Side-chain chemistry of a minibinder against a YdhG-like protein

The site on this YdhG-like domain-containing protein from Bacillales mixes tyrosines and methionines with charged side chains and exposed backbone. A binder must cover the nonpolar surface while compensating the polar groups it strips of water. All structures and binding outcomes here are computational predictions, not assay measurements.

Target sequence: MTLPSNVNHYIDEIEDKTKQQATRELIEVIHSNLPEGFELGIYYNMPTWYIPFEIYPIGYHCEDNMPLPFLSVAAQKKHIAVYHMGIYGDPELLKWFENEYPKHMTTKLNMGKSCIRFTNSKKVPFELIRILVGKITPEQYIQIYEQRYK

Starting 72-residue binder: MDLAERLRRARSDAEIERAVRDFLREAGGEVLEDGIQELQMALQASGAPPPGEPPSEEIIRLVVELVRRQMQ

Predicted structure:
Amino acid sequence: MTLPSNVNHYIDEIEDKTKQQATRELIEVIHSNLPEGFELGIYYNMPTWYIPFEIYPIGYHCEDNMPLPFLSVAAQKKHIAVYHMGIYGDPELLKWFENEYPKHMTTKLNMGKSCIRFTNSKKVPFELIRILVGKITPEQYIQIYEQRYK
Amino acid sequence: MDLAERLRRARSDAEIERAVRDFLREAGGEVLEDGIQELQMALQASGAPPPGEPPSEEIIRLVVELVRRQMQ
């Protein structure tokens, strides 16, 4: 499995080696387990999986030349963040994630509106994230996106 | 002018981001790029307005809350 060169560069620039290793593994797990149709690049200075213009020519409505983003990973100063654009708009998925989290982690879930935060780079629940990212297809996310936009 | 009022004048995600950065600098705070990334993603998840339209009051409240948490 080959990551894009700009994503490898992003990972290589992470100074904390434990965070770097966890971030690389997280990106690889996500990239290997997202449904067919998502592509990986860099947007907002972070690794971002998006729905390419070939699938959704409209793209992101707020930017003329940006494909529709779905999921991002960021190695930030205090944590590793997963930004999942579909979970906020899907109450059943959010409830599922909240119920599953304590089966994988002993820490309290640290979550904002679209972000899931992992403050300990040695304790990232890769299996839970693998399952999560497989749950929404590009077609399903387009429906969610367009219903909110309408 | 307070942050909410600045946000009502914004007509794109970029202008929302600019208003937030200006507000934080004027309040004497440091602009933390991690917080800007969180703002960008929250705008996407919440359905930011099309270019040329003002953000909804719900989006304004979300942004104000995110900024206040960053200032803690």

The binder initially docks mainly through helix 3. Its M41 lies against target Y44, M46, Y83 and M85, while its D34, Q37, E38 and Q44 make polar contacts. Each trial mutates the template, meaning the best binder so far.

Trial 1 introduces S46→Y, and the predicted interaction is severely undermined. The loop serine only grazes target Y88, K113 and R148. A tyrosine ring may be too bulky here, but the variant cannot be placed reliably, so the cause is uncertain.

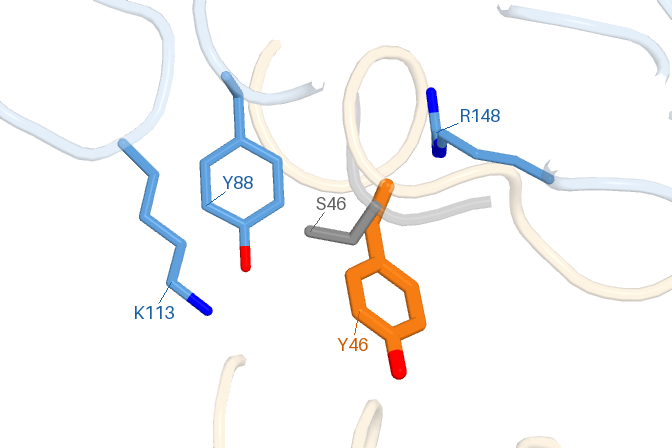
S46→Y overlaid on the earlier pose, with the old side chain gray, the new one orange, and target Y88, K113 and R148 blue. In every panel, a dashed line is a polar contact in that particular model; the discussion ignores those that don't recur across predictions.

In trial 2, the sequence containing A14→E is predicted to bind more loosely. This helix 2 alanine has no persistent target contact and the variant has no dependable pose, leaving the loss unexplained.

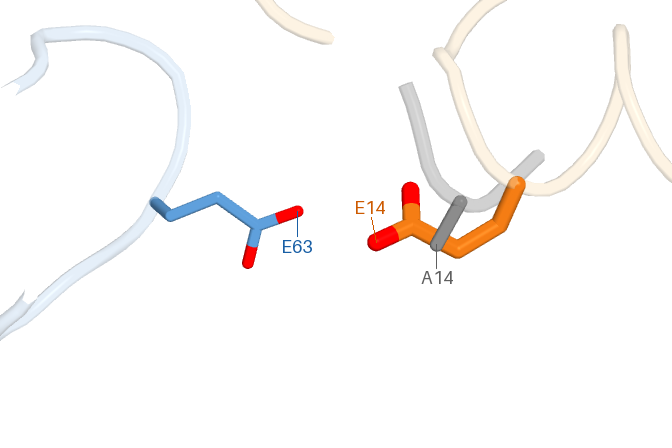
A14→E, with target E63.

In trial 3, the binder carrying E38→D, A42→M and P49→Q shows essentially the template's predicted affinity and is not adopted. The shorter acid keeps the salt bridge to target R117 and hydrogen-bonds to target Y83, which may explain the tolerance. Binder positions 42 and 49 make little contact before or after.

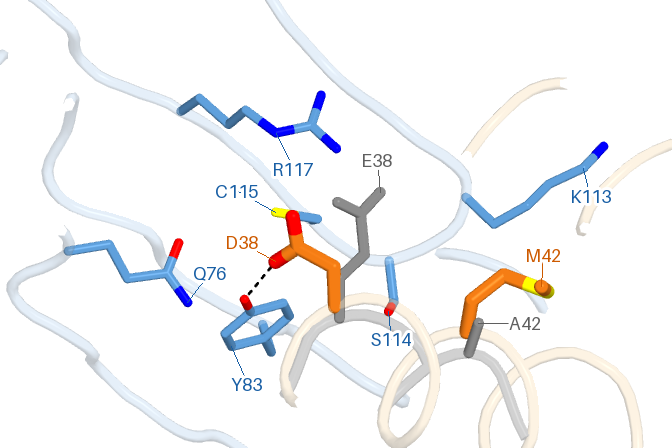
E38→D and A42→M, with target Y83, S114 and R117.

Bearing Q40→H, Q44→I and G47→P in trial 4, the binder is predicted to bind far more strongly and becomes the template. Position 44 gives up a hydrogen bond to target Y44, still rests against target Y44, Y60, P69 and M85, and gains a backbone hydrogen bond to target R148. Isoleucine plausibly suits these largely nonpolar neighbours. Binder H40 retains contact with target Y44 and binder P47 only brushes target R148, but this trial cannot apportion credit.

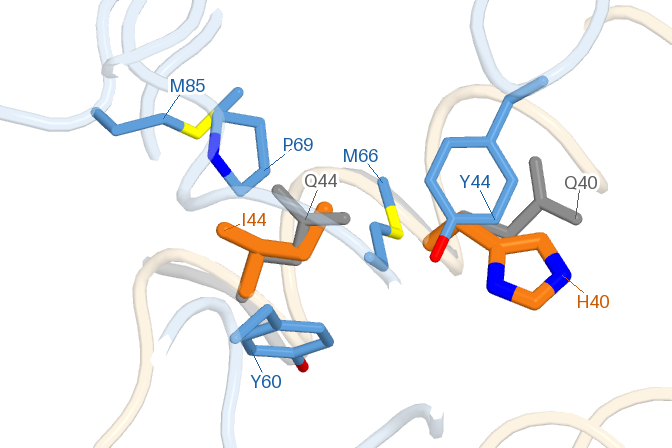
Q44→I and Q40→H, with target Y44, Y60, P69 and M85.

Once M41→G, A48→I and L62→F are made in trial 5, the modelled interaction is greatly weakened. Glycine forfeits nearly all of methionine's packing, binder position 62 leaves target K113, and the pose shifts, although binder I48 engages target H61 and C62. A cavity at the centre of the interface is a likely, but unisolated, cause.

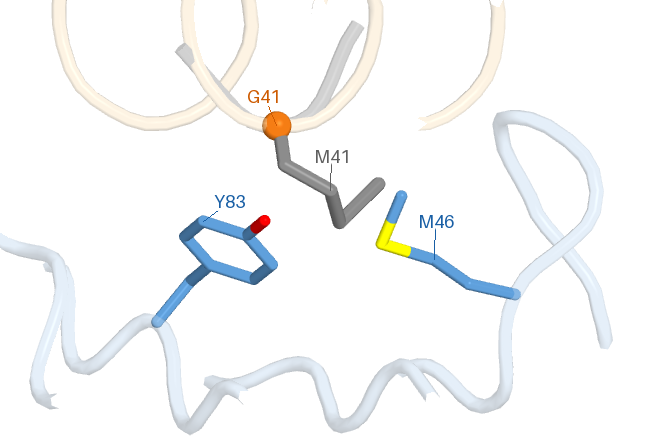
M41→G, with the old binder overlaid on the new pose beside target M46 and Y83.

In trial 6, the sequence containing I44→Q is predicted to bind more loosely. The restored glutamine lacks the contact with target Y44, and its backbone hydrogen bond moves from target R148 to Y149. This reversion shows that isoleucine contributes to the gain in trial 4, perhaps by avoiding burial of a polar amide.

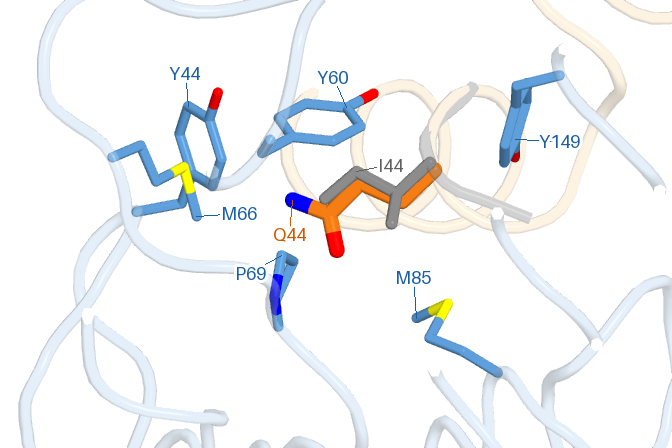
I44→Q, with target Y44, Y60, P69, M85 and Y149.

In trial 7, the binder carrying H40→W, S46→E and E58→M shows a large loss of predicted affinity. Tryptophan touches target E63 as well as Y44, while binder position 46 remains marginal and 58 stays off the interface. Binder I44 loses its backbone bond to target R148, which may contribute, though no single mutation can be blamed.

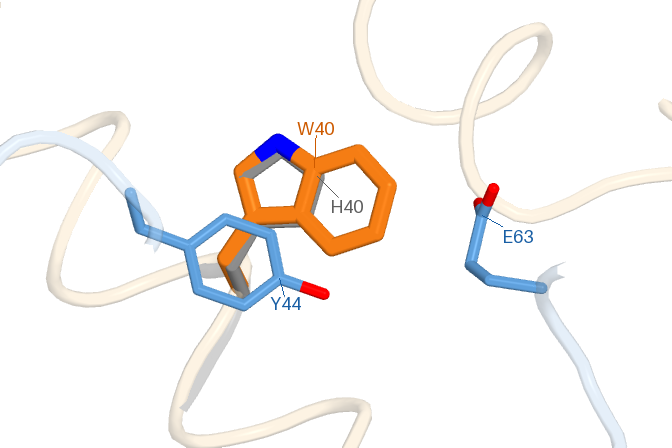
H40→W, with target Y44 and E63.

Bearing A42→L in trial 8, the binder is expected to bind with about the same strength. Leucine turns a glancing contact with target K113 into packing, while binder P51 parts from target H61. The extra bulk brings no evident benefit, and the template keeps alanine.

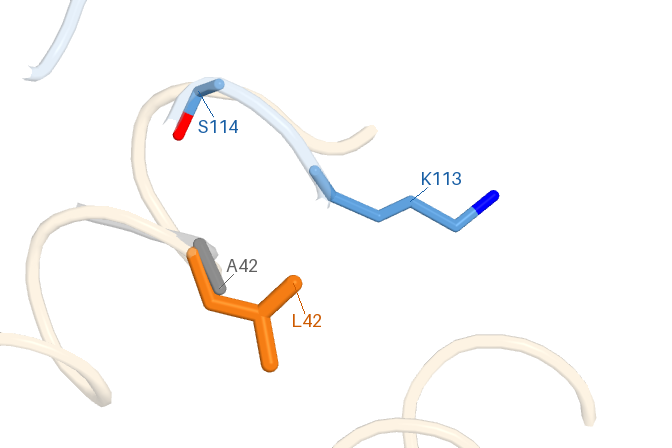
A42→L, with target K113 and S114.

Once I16→L, M41→P and I44→R are made in trial 9, the predicted interaction is severely undermined. No reliable pose emerges. Binder I16 has no stable target contact to lose, whereas proline could distort helix 3 and arginine would bring charge into a nonpolar patch.

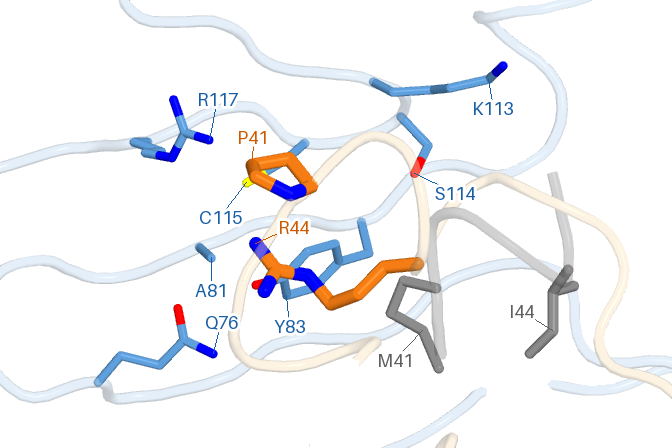
I44→R and M41→P overlaid on the earlier pose, with target Q76, Y83, K113 and R117.

In trial 10, the sequence containing D13→V is predicted to bind more tightly and becomes the template. Aspartate hydrogen-bonds to target Y60 but sits near the like charge of target E63. Valine instead lies against target C62, and the binder loop gains a backbone hydrogen bond from A48 to target H61. Relief of repulsion and better loop seating may outweigh the lost bond.

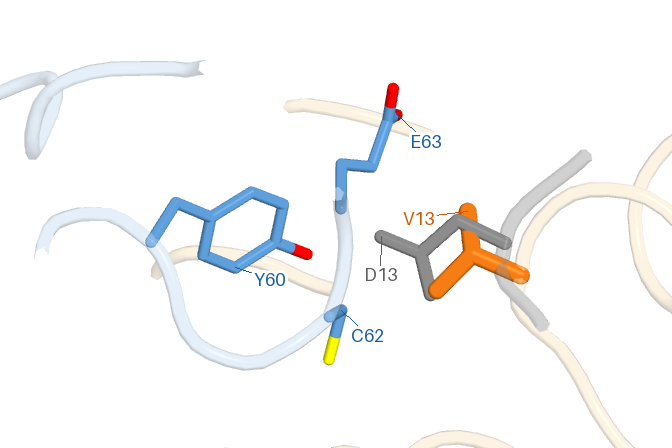
D13→V, with target Y60, C62 and E63.

In trial 11, the binder carrying A48→L shows a gain in predicted affinity and is carried forward. The backbone bond to target H61 persists, and the longer side chain reaches target C62, probably burying more nonpolar surface. Isoleucine makes similar contacts in trial 5, where the accompanying mutations may mask any benefit.

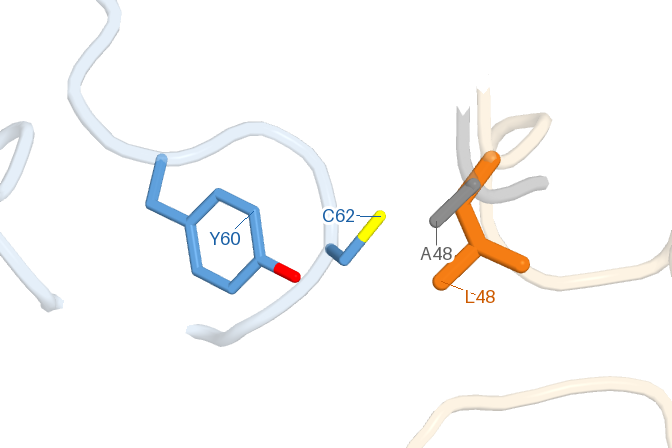
A48→L, with target Y60 and C62.

Bearing Q37→V in trial 12, the binder is predicted to bind far less strongly. Glutamine hydrogen-bonds to target Q76 and the backbone of target Y44 and N45. Valine contacts target M46 and Y83 but cannot form these bonds, suggesting that packing is no substitute here.

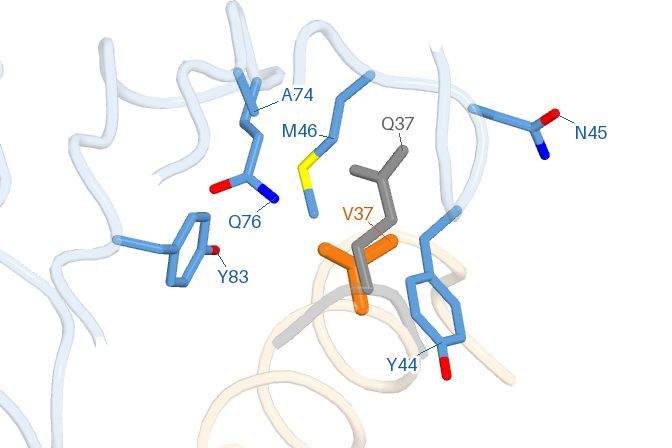
Q37→V, with target Y44, N45, M46, Q76 and Y83.

Once D34→E, H40→R and S46→E are made in trial 13, the computed interaction is weakened. Binder E34 preserves the bond to the target K77 backbone, while binder R40 and E46 add salt bridges to target E63 and K113, respectively. These contacts do not explain the loss, though exposed ion pairs often scarcely repay their desolvation.

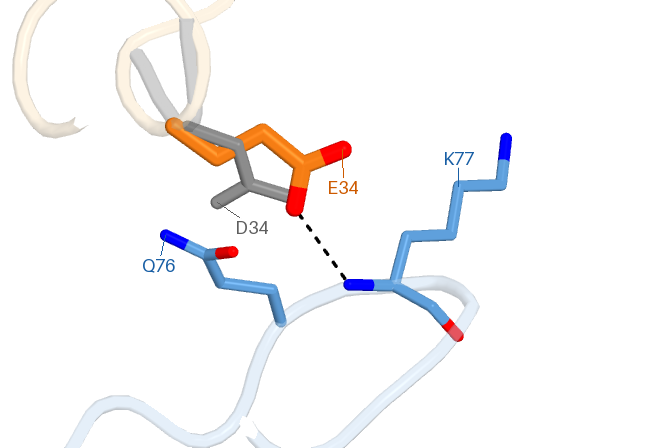
D34→E, with target Q76 and K77.

In trial 14, the sequence containing L62→D is predicted to bind about as tightly as the template. On helix 4, packing against target K113 gives way to a salt bridge. Lysine offers both a hydrocarbon stem and a charged tip, apparently of similar value here. Leucine is retained.

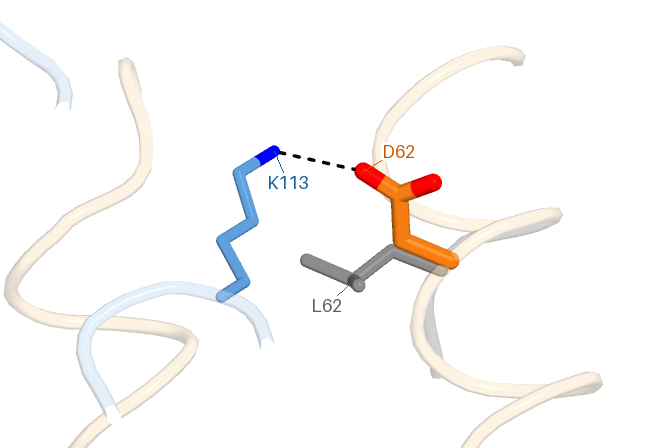
L62→D, with target K113.

In trial 15, the binder carrying A42→S, A45→G and P50→V shows a large loss of predicted affinity. The three positions lose, respectively, packing with target K113, a backbone bond to target R148 and contact with target H61. Serine and glycine also favor helices less than alanine does, so the end of helix 3 may loosen.

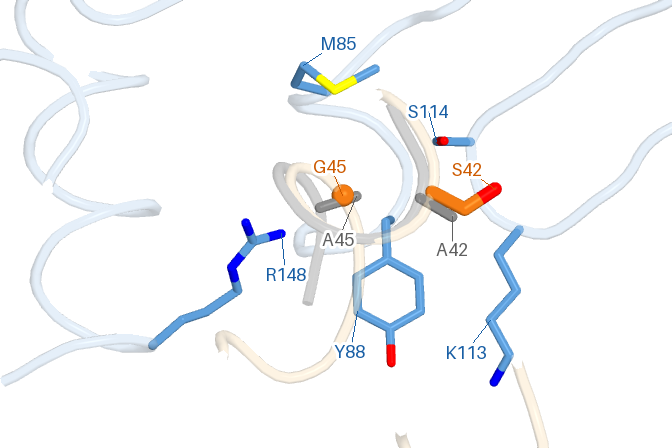
A45→G and A42→S, with target M85, Y88, K113, S114 and R148.

Bearing P49→A in trial 16, the binder is expected to bind with essentially unchanged strength. Either residue merely skims target H61 and C62, and the lost contact between binder P50 and target H61 appears to cost little. The template keeps proline.

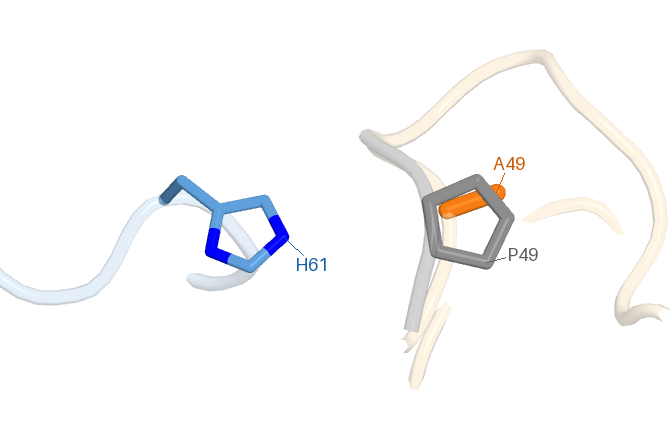
P49→A, with target H61.

Once V13→K, L43→F and P47→D are made in trial 17, the predicted interaction is greatly weakened. Lysine adds a salt bridge to target E63, and the other two positions keep their contacts. Binder P50 and P51, however, disengage from target H61 and C62, so a disturbed loop may be part of the cause.

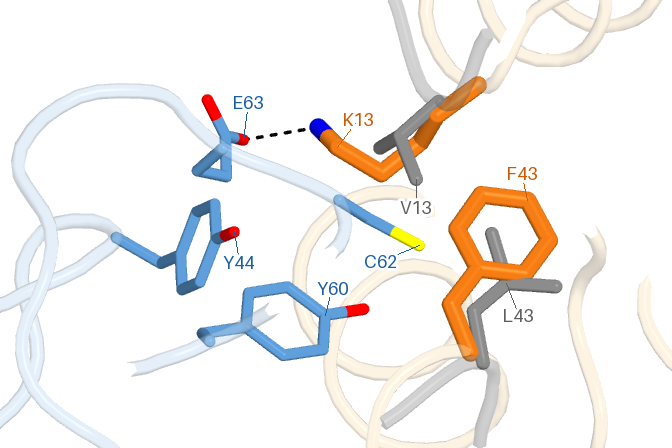
V13→K and L43→F, with target Y44, Y60, C62 and E63.

In trial 18, the sequence containing D34→A, Q37→H and S46→A is predicted to bind far more loosely. Histidine still bonds to target Q76, but the bonds to the target backbone at Y44, N45 and K77 disappear, as does that from binder A45 to target R148. These combined losses plausibly account for the decline.

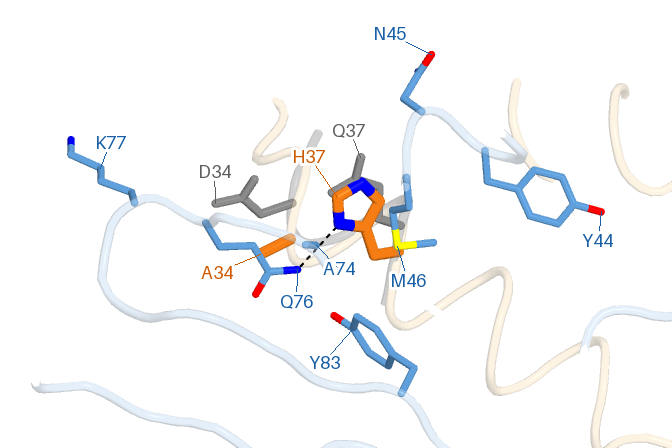
Q37→H and D34→A, with target Y44, N45, Q76 and K77.

In trial 19, the binder carrying Q37→R shows a large loss of predicted affinity. Arginine lies against target M46 and Y83 without any of glutamine's hydrogen bonds, and binder I44 loses its contacts with target P69 and R148. Alongside valine and histidine, this suggests a need for the amide's particular reach and bonding geometry.

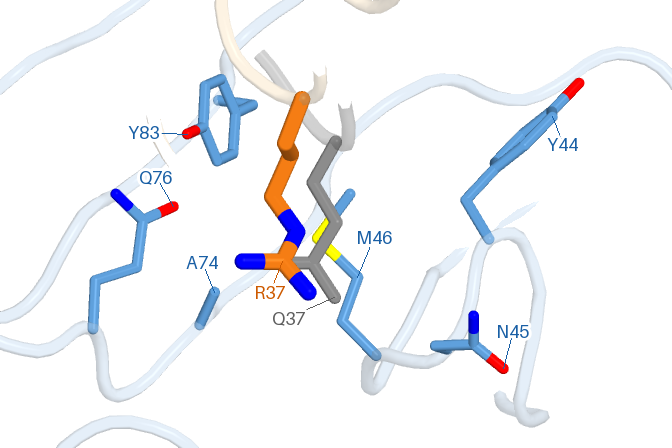
Q37→R, with target Y44, N45, M46, Q76 and Y83.

The best design is that of trial 11, which carries D13→V, Q40→H, Q44→I, G47→P and A48→L. Its interface is modelled confidently, and it is predicted to bind far more strongly than the starting binder.

Final sequence: MDLAERLRRARSVAEIERAVRDFLREAGGEVLEDGIQELHMALIASPLPPPGEPPSEEIIRLVVELVRRQMQ

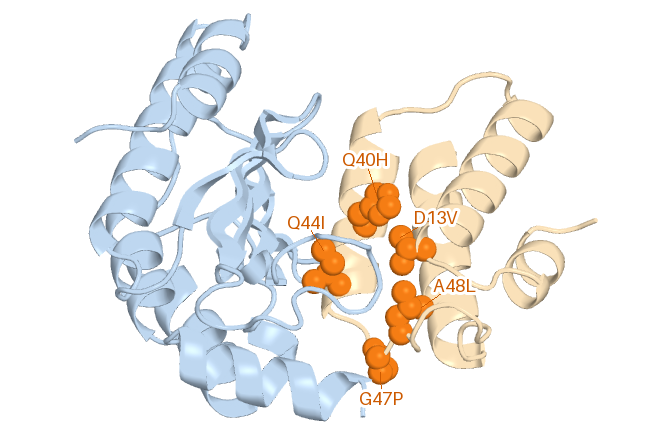
The final complex, with the target pale blue, the binder pale orange and side chains that differ from the start as orange spheres.

The predictions favor a binder helix combining a nonpolar centre with precise polar anchors. Binder M41 and I44 cover the target's tyrosine and methionine patch, and binder Q37 bonds to target Q76 and the nearby backbone. Acids at binder positions 34 and 38 engage the target K77 backbone and R117, and the binder A45 backbone meets target R148, though these contributions are not tested alone. Beside target C62, the predictions prefer nonpolar side chains, valine at binder position 13 and leucine at 48. Binder positions 42, 49 and 62 tolerate some variation. The predictions disfavor replacing binder Q37, a polar residue at 44, tyrosine at 46, glutamate at 14 and, on the evidence of combined mutations, glycine or proline within helix 3. No variant that adds a peripheral salt bridge improves predicted binding.